The target is an interferon from Percomorphaceae.

Target sequence: MMNRILFACLFLTLSTESSSLSCRWMDHKFRQHNEETLNLLDTMVSHLMTKTFNVLQAKNATNTTEVEVTVAFPNHLYHQVSKSSAEDKLAFTVQILEEVAALFEEDHSSASWEDSTVRNLLNIVNKQAEELHSCIGSHSHKKKTTKLHMYFKRLSHHILKEMGHSAEAWEVIRKETKAHLMRAEQLASSLHTAQ

Starting binder: MSEREKIRAELEEEVEKQAKRILKRMRKFAKRVRKKEAEEGEDGDDPFPLVFKVRFTFNVDGEDYRFPPRIYEIKISPDGDDEEAQ

Predicted structure:
């Protein structure tokens, strides 16, 4: 009884995978949602203040020295996944969206962002992750990348927490998030052209 | 050499002095990060070094002098080895 149900589910899954419907549809919806999120992120920058790290004196001069700290962007992980299956690319993209959502649920009161803007961003990102997840077969969580989680954990703990969830820390997070969403769109585009 | 070029040359020396002080602060920050990861039991390699972007801007007699940003990648390791990236 159970084996026949598993075979029926597998047969239906194979039928939909032969059409590649999830990849084609994901590109359209992913881009639409991604553009909304990127627009929200761009709006959020208008409320940031830049702080001077040091003020130095040199010969009747004033000086502004800015130091920004971040975690090295995981280019290698994106390169590896770009060579992988459509299912792996989708699972990676879902993980990116989930990790981004987790970051923006942290205390952002010092960023001087409107709560409604952050709520809208979270709603869009979470819905996008949910919709993409529904396109993935039973193996989505088996393919989560531990190194990708470690990268986001470092952003949370060593940038946000270590810097007291400051406006400067949140500006780093905003920039990194924008970069991730742009790279995820490139992955979505590769799924479209993989036909 | 023009007056602007003379001022820029003098500012370059100050940039080097400040870069040394900032690098010392960056190493202290990286050490705190390492300590916190050890306390939390994080495993494995350090595949994601800290990246520091430093921008030096001066105003001398109302004129702005901007220097190319410096990018430092600092690995969180017991040896404390660091590399400046441009």
């Amino acid at each position: 009884m159970m084996n026949r149900i598993l075979f029926a589910c597998l047969f239906l899954t194979l039928s939909t995978e032969s059409s590649s419907l999830s990849c084609r549809w994901m590109d359209h919806k992913f881009r639409q949602h991604n553009e909304e999120t990127l627009n929200l992120l761009d709006t959020m920058v208008s409320h940031l203040m830049t702080k001077t790290f040091n003020v130095l004196q040199a010969k009747n001069a004033t000086n502004t020295t800015e130091v920004e700290v971040t975690v090295a962007f995981p280019n290698h992980l994106y390169h590896q996944v770009s060579k992988s299956s459509a299912e792996d690319k989708l699972a990676f993209t879902v993980q990116i969206l989930e990790e981004v959502a987790a970051l923006f649920e942290e205390d952002h009161s010092s960023a001087s962002w409107e709560d409604s803007t952050v709520r809208n961003l979270l709603n869009i990102v979470n819905k996008q992750a949910e919709e993409l997840h529904s396109c993935i077969g039973s193996h989505s969580h088996k393919k989560k990348t531990t190194k990708l989680h470690m990268y986001f954990k470092r952003l949370s703990h060593h940038i946000l927490k270590e810097m007291g969830h400051s406006a400067e820390a949140w500006e780093v997070i905003r920039k990194e998030t924008k970069a991730h969403l742009m790279r995820a769109e490139q992955l979505a585009s590769s799924l479209h052209t993989a036909q | 050499m023009s007056e602007r070029e003379k001022i820029r040359a003098e500012l370059e020396e100050e940039v080097e002095k400040q870069a040394k002080r900032i690098l010392k602060r960056m190493r202290k920050f990286a050490k705190r990060v390492r300590k916190k990861e050890a306390e939390e039991g994080e495993d494995g390699d350090d595949p994601f070094p800290l990246v520091f972007k430093v921008r030096f801007t001066f105003n001398v007699d109302g004129e702005d002098y901007r220097f190319p940003p410096r990018i430092y990648e600092i690995k969180i390791s017991p040896d404390g080895d660091d590399e400046e990236a441009q």

All structures and binding effects here are computed predictions, not measurements.

Q: The binder's helix residue E37 forms a salt bridge with target R154 and a hydrogen bond with H158, while its strand residue F52 rests on target V69. Were it to carry E37I/F52Y, how would it fare?

A: Likely far worse than the start, with no reliable pose. Isoleucine cannot make E37's polar bonds, and tyrosine brings a hydroxyl to a nonpolar contact. Either could be responsible.

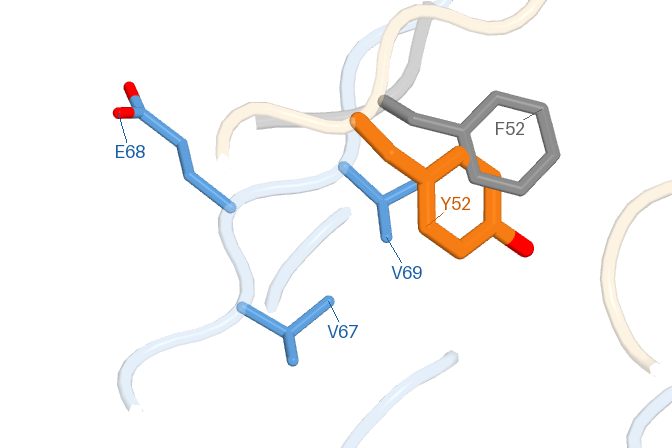
F52Y near target V67, E68 and V69, with the old side chain gray, the new one orange and target residues blue. Each close-up shows one of several predicted models, with close polar atoms joined by dashes; only those that persist from model to model count as bonds in the text.

Q: In the binder's helix, E10 has no steady contact and F29 lies against target V69 and E162. Does E10L/F29Y damage the interface?

A: Yes, binding likely suffers greatly, and the pose becomes uncertain. The hydroxyl added at 29 may fit poorly, though E10L cannot be excluded.

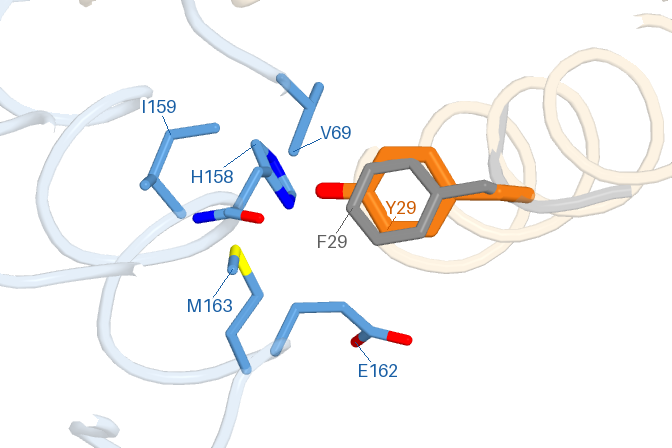
F29Y, overlaid on the earlier pose, near target V69, H158 and E162.

Q: Binder K6 and K35 lack steady contacts, E40 grazes target H157, and loop residue D46 pairs with target R154. Does K6R/K35R/E40A/D46E hold on as well as before?

A: No, it is predicted to hold less well. E46 only brushes R154, A40 makes no steady contact, and binder P47 and F48 leave target M150. The loop may have shifted, but no single edit can be blamed.

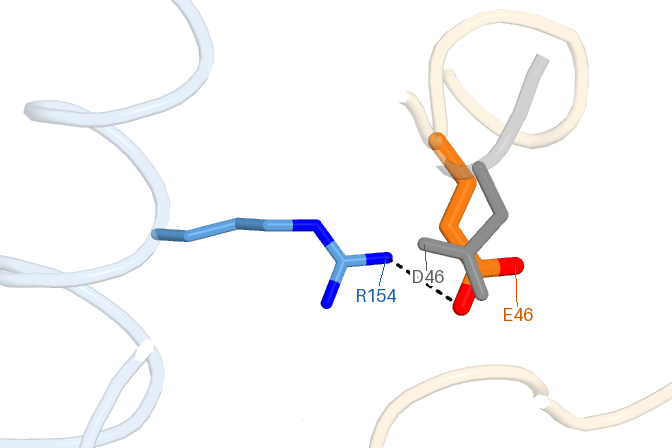
D46E beside target R154.

Q: Binder E10 and D43 lack steady contacts, F29 meets target V69 and E162, and R55 bonds backbone to backbone with target E66. How would E10Q/F29A/D43E/R55Q fare?

A: Likely far worse, with no dependable pose. Glutamine can still make backbone bonds, so losing F29's ring is a plausible, unproven cause.

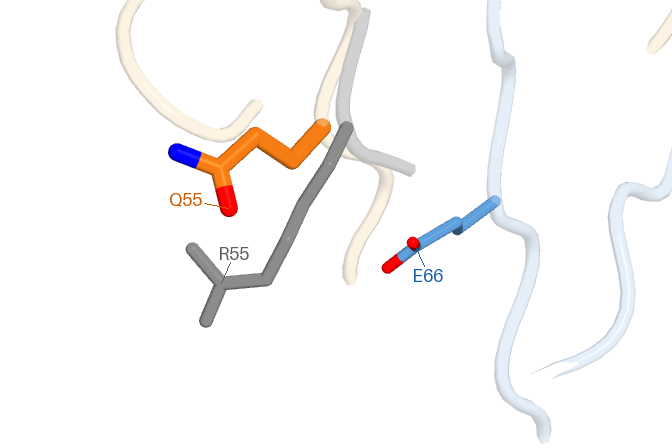
R55Q, overlaid on the earlier pose, beside target E66.

Q: Binder E37 bonds to target R154 and H158, and strand residue F48 nestles among target V71, P74, L77, K147, M150 and Y151. Does E37Q/F48M harm the interface?

A: Yes, predicted binding falls sharply. Q37 merely leans on H158, and M48 touches V71, R154 and H158. Binder P47 and P49 also lose packing. The missing charge, the missing ring or both may explain it.

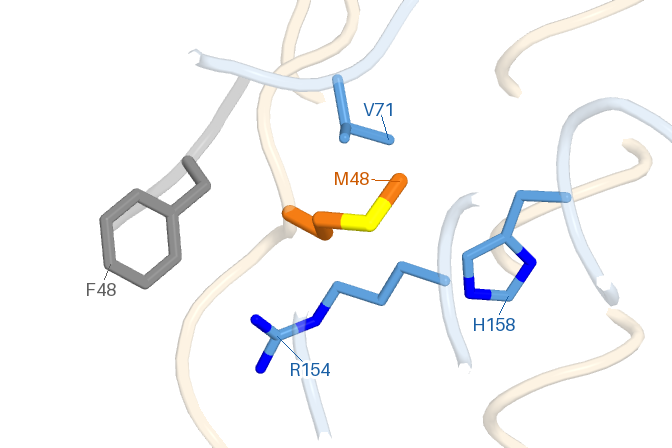
F48M near target V71, R154 and H158, with the old binder overlaid on the new pose.

Q: Binder K31, in the helix, has no steady contact, and D46 forms a salt bridge with target R154. Does K31R/D46K hold on as well?

A: Yes, and likely better, so it becomes the working design. R31 stays off the target and K46 scarcely reaches R154. Binder F48 gains R154 but leaves P74 and K147, and P47 leaves M150. These contacts do not explain the gain.

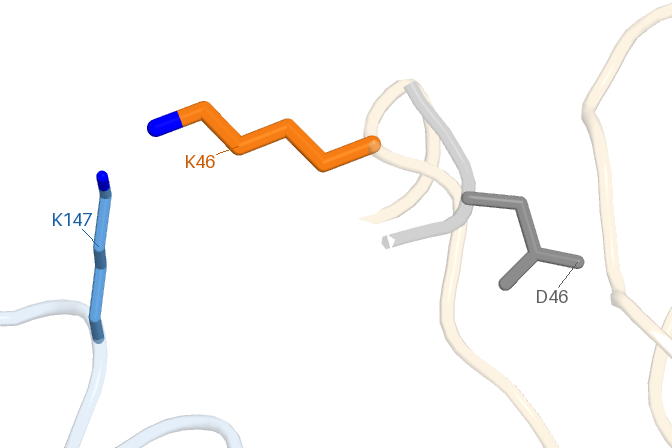
D46K near target K147, with the old binder overlaid on the new pose.

Q: Binder strand residue T57 makes backbone hydrogen bonds with target N63 and T64, and loop residue D61 with target N60. How would T57L/D61H fare?

A: Likely far worse than the working design. L57 keeps only the T64 bond, H61 bonds to target K59's backbone instead, and binder F48 trades R154 for P74, K147 and Y151. This end of the strand pairing may be disturbed.

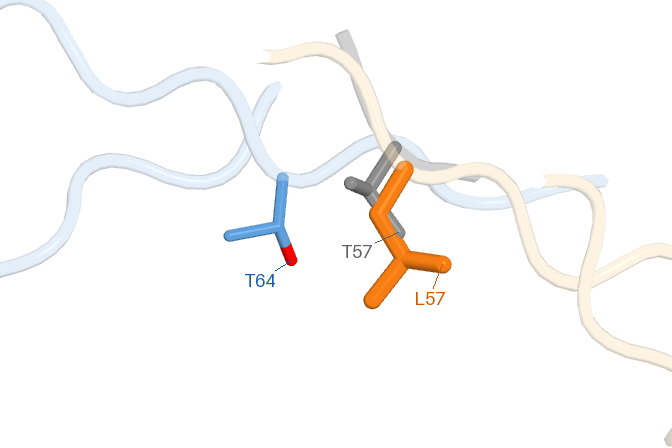
T57L beside target T64.

Q: In the binder's helix, R25 has no steady contact and V33 touches target H158. In its strand, P49 and K53 make backbone bonds with target A72 and E68, and P49 also packs against A72. Does R25E/V33A/P49A/K53T damage the interface?

A: No, it likely benefits binding and becomes the working design. The backbone bonds and H158 contact persist, A49 gives up the packing, and E25 stays off the target. Alanine may suit the strand better than rigid proline, but this step cannot isolate that.

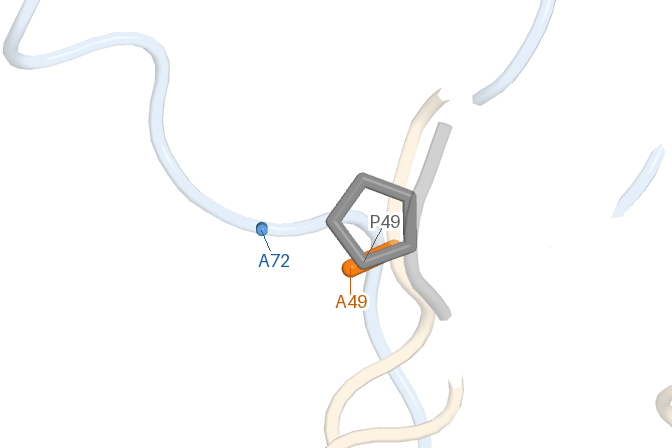
P49A beside target A72.

Q: Binder R21 has no steady contact. Along the strand, F52 rests on target V69, R55 pairs with target E66's backbone, and F58 grazes target T62. Does R21M/F52T/R55H/F58T hold on as well?

A: No, its predicted hold is far weaker and its pose unresolved. Removing two aromatic rings may undermine the interface or the binder's own core.

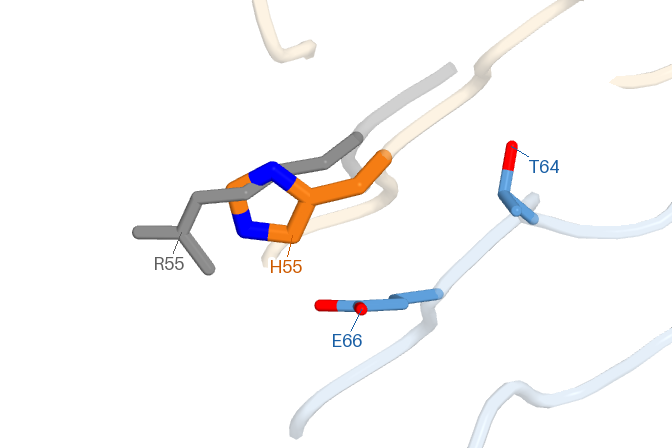
R55H, overlaid on the earlier pose, near target T64 and E66.

Q: Binder R31 has no steady contact, A33 touches target H158, and K46 and T53 make backbone bonds with target R154 and E68. How would the reversion R31K/A33V/K46D/T53K fare?

A: Likely on par, so the working design stays. Those contacts survive, though binder F48 leaves H158. Only R25E and P49A separate this variant from the start, suggesting that one or both carry much of the gain.

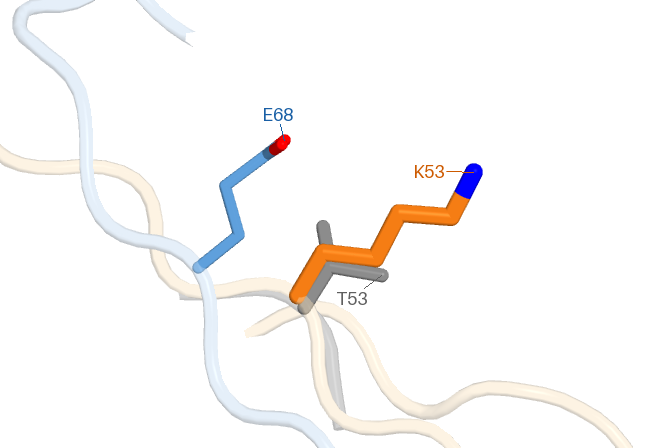
T53K beside target E68.

Q: In the binder's helix, K6 has no steady contact and E40 now forms a salt bridge with target K153. Does K6R/E40A hurt the interface?

A: No, binding likely holds, and the working design is unchanged. The K153 bridge disappears while binder K36 gains one with target E162, perhaps compensating.

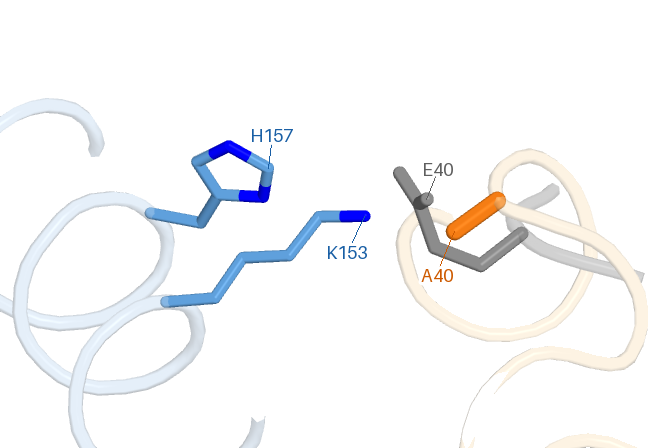
E40A near target K153 and H157.

Q: Binder helix residue R32 forms a salt bridge with target E162, and strand residue V51 bonds to target T70's backbone and packs against A72. Does R32F/V51T hold on as well?

A: No, it is expected to hold far less well. F32 lies on H158, T51 only skims target E68, V69 and T70, and binder F29 leaves E162. Losing the charge pair, loosening the strand or both could account for it.

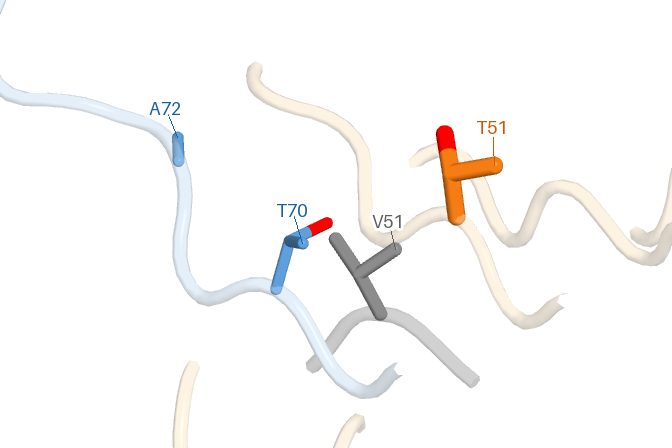
V51T near target T70 and A72.

Q: Binder R21, E25 and K75 lack steady contacts, and K46 makes a backbone bond with target R154. How would R21L/E25Q/K46E/K75T fare?

A: Likely level with the working design, which stays. E46 forms a salt bridge with target K147, and the others remain off the target. Position 46 seems to accept either charge.

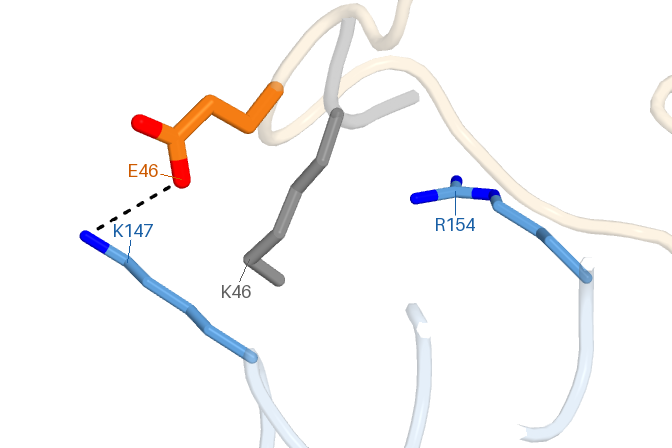
K46E near target K147 and R154.

Q: Binder helix residue I22 rests on target V67, K46 makes a backbone bond with target R154, and binder P68 and K75 lack steady contacts. Does I22V/K46D/P68K/K75T weaken the interface?

A: No, binding likely holds, without displacing the working design. V22 still reaches V67 and D46 keeps the backbone bond. Valine probably preserves enough branched, nonpolar bulk.

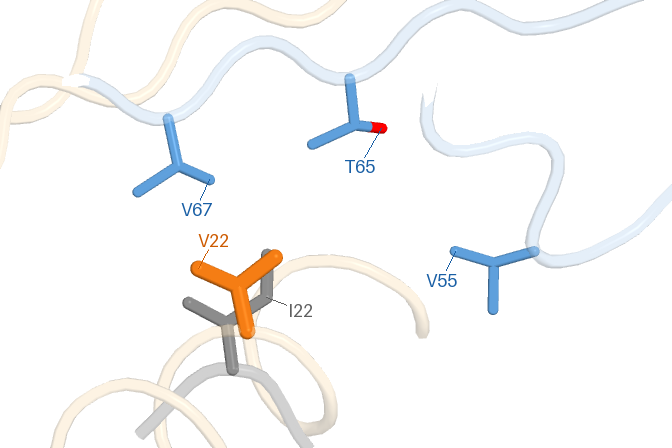
I22V near target V55, T65 and V67.

Q: Binder I22 rests on target V67, and V51 meets target T70 and A72. Does I22A/V51L hold on as well?

A: No, predicted binding is far weaker, with no reliable pose. Alanine may be too small to reach V67, and leucine may suit the strand less than valine. Their effects cannot be separated.

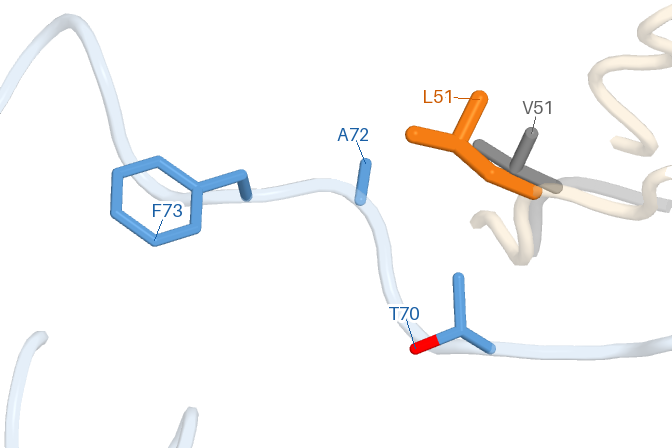
V51L, overlaid on the earlier pose, near target T70, A72 and F73.

The best design overall comes from step 8. It carries R25E/K31R/V33A/D46K/P49A/K53T and is predicted to bind better than the start.

Final binder: MSEREKIRAELEEEVEKQAKRILKEMRKFARRARKKEAEEGEDGDKPFALVFTVRFTFNVDGEDYRFPPRIYEIKISPDGDDEEAQ

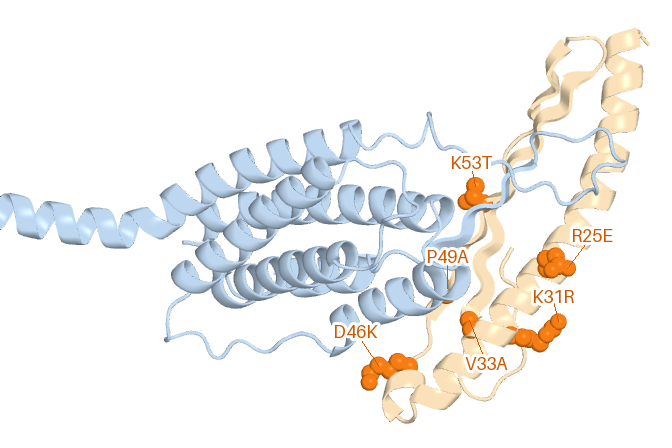
The final complex, with the target pale blue, the binder pale orange and side chains that differ from the start as orange spheres.

The predictions favor a binder strand whose positions 49, 51, 53 and 55 pair backbone to backbone with target A72, T70, E68 and E66. Nonpolar binder side chains cover the target's valines: I22 (or valine) and V54 on V67, F29 and F52 on V69, and F48 and L50 on V71. Against the target's helix, they favor glutamate at binder 37 for R154 and H158, and arginine at 32 for E162. Binder positions 33, 40, 46 and 53 appear more forgiving.

Although the edits came in groups, the predictions argue against removing the charges at binder 32 and 37, replacing phenylalanine at 29, 48 or 52 (even with tyrosine at 29 or 52), shrinking 22 to alanine, or disturbing V51 and the T57–D61 stretch.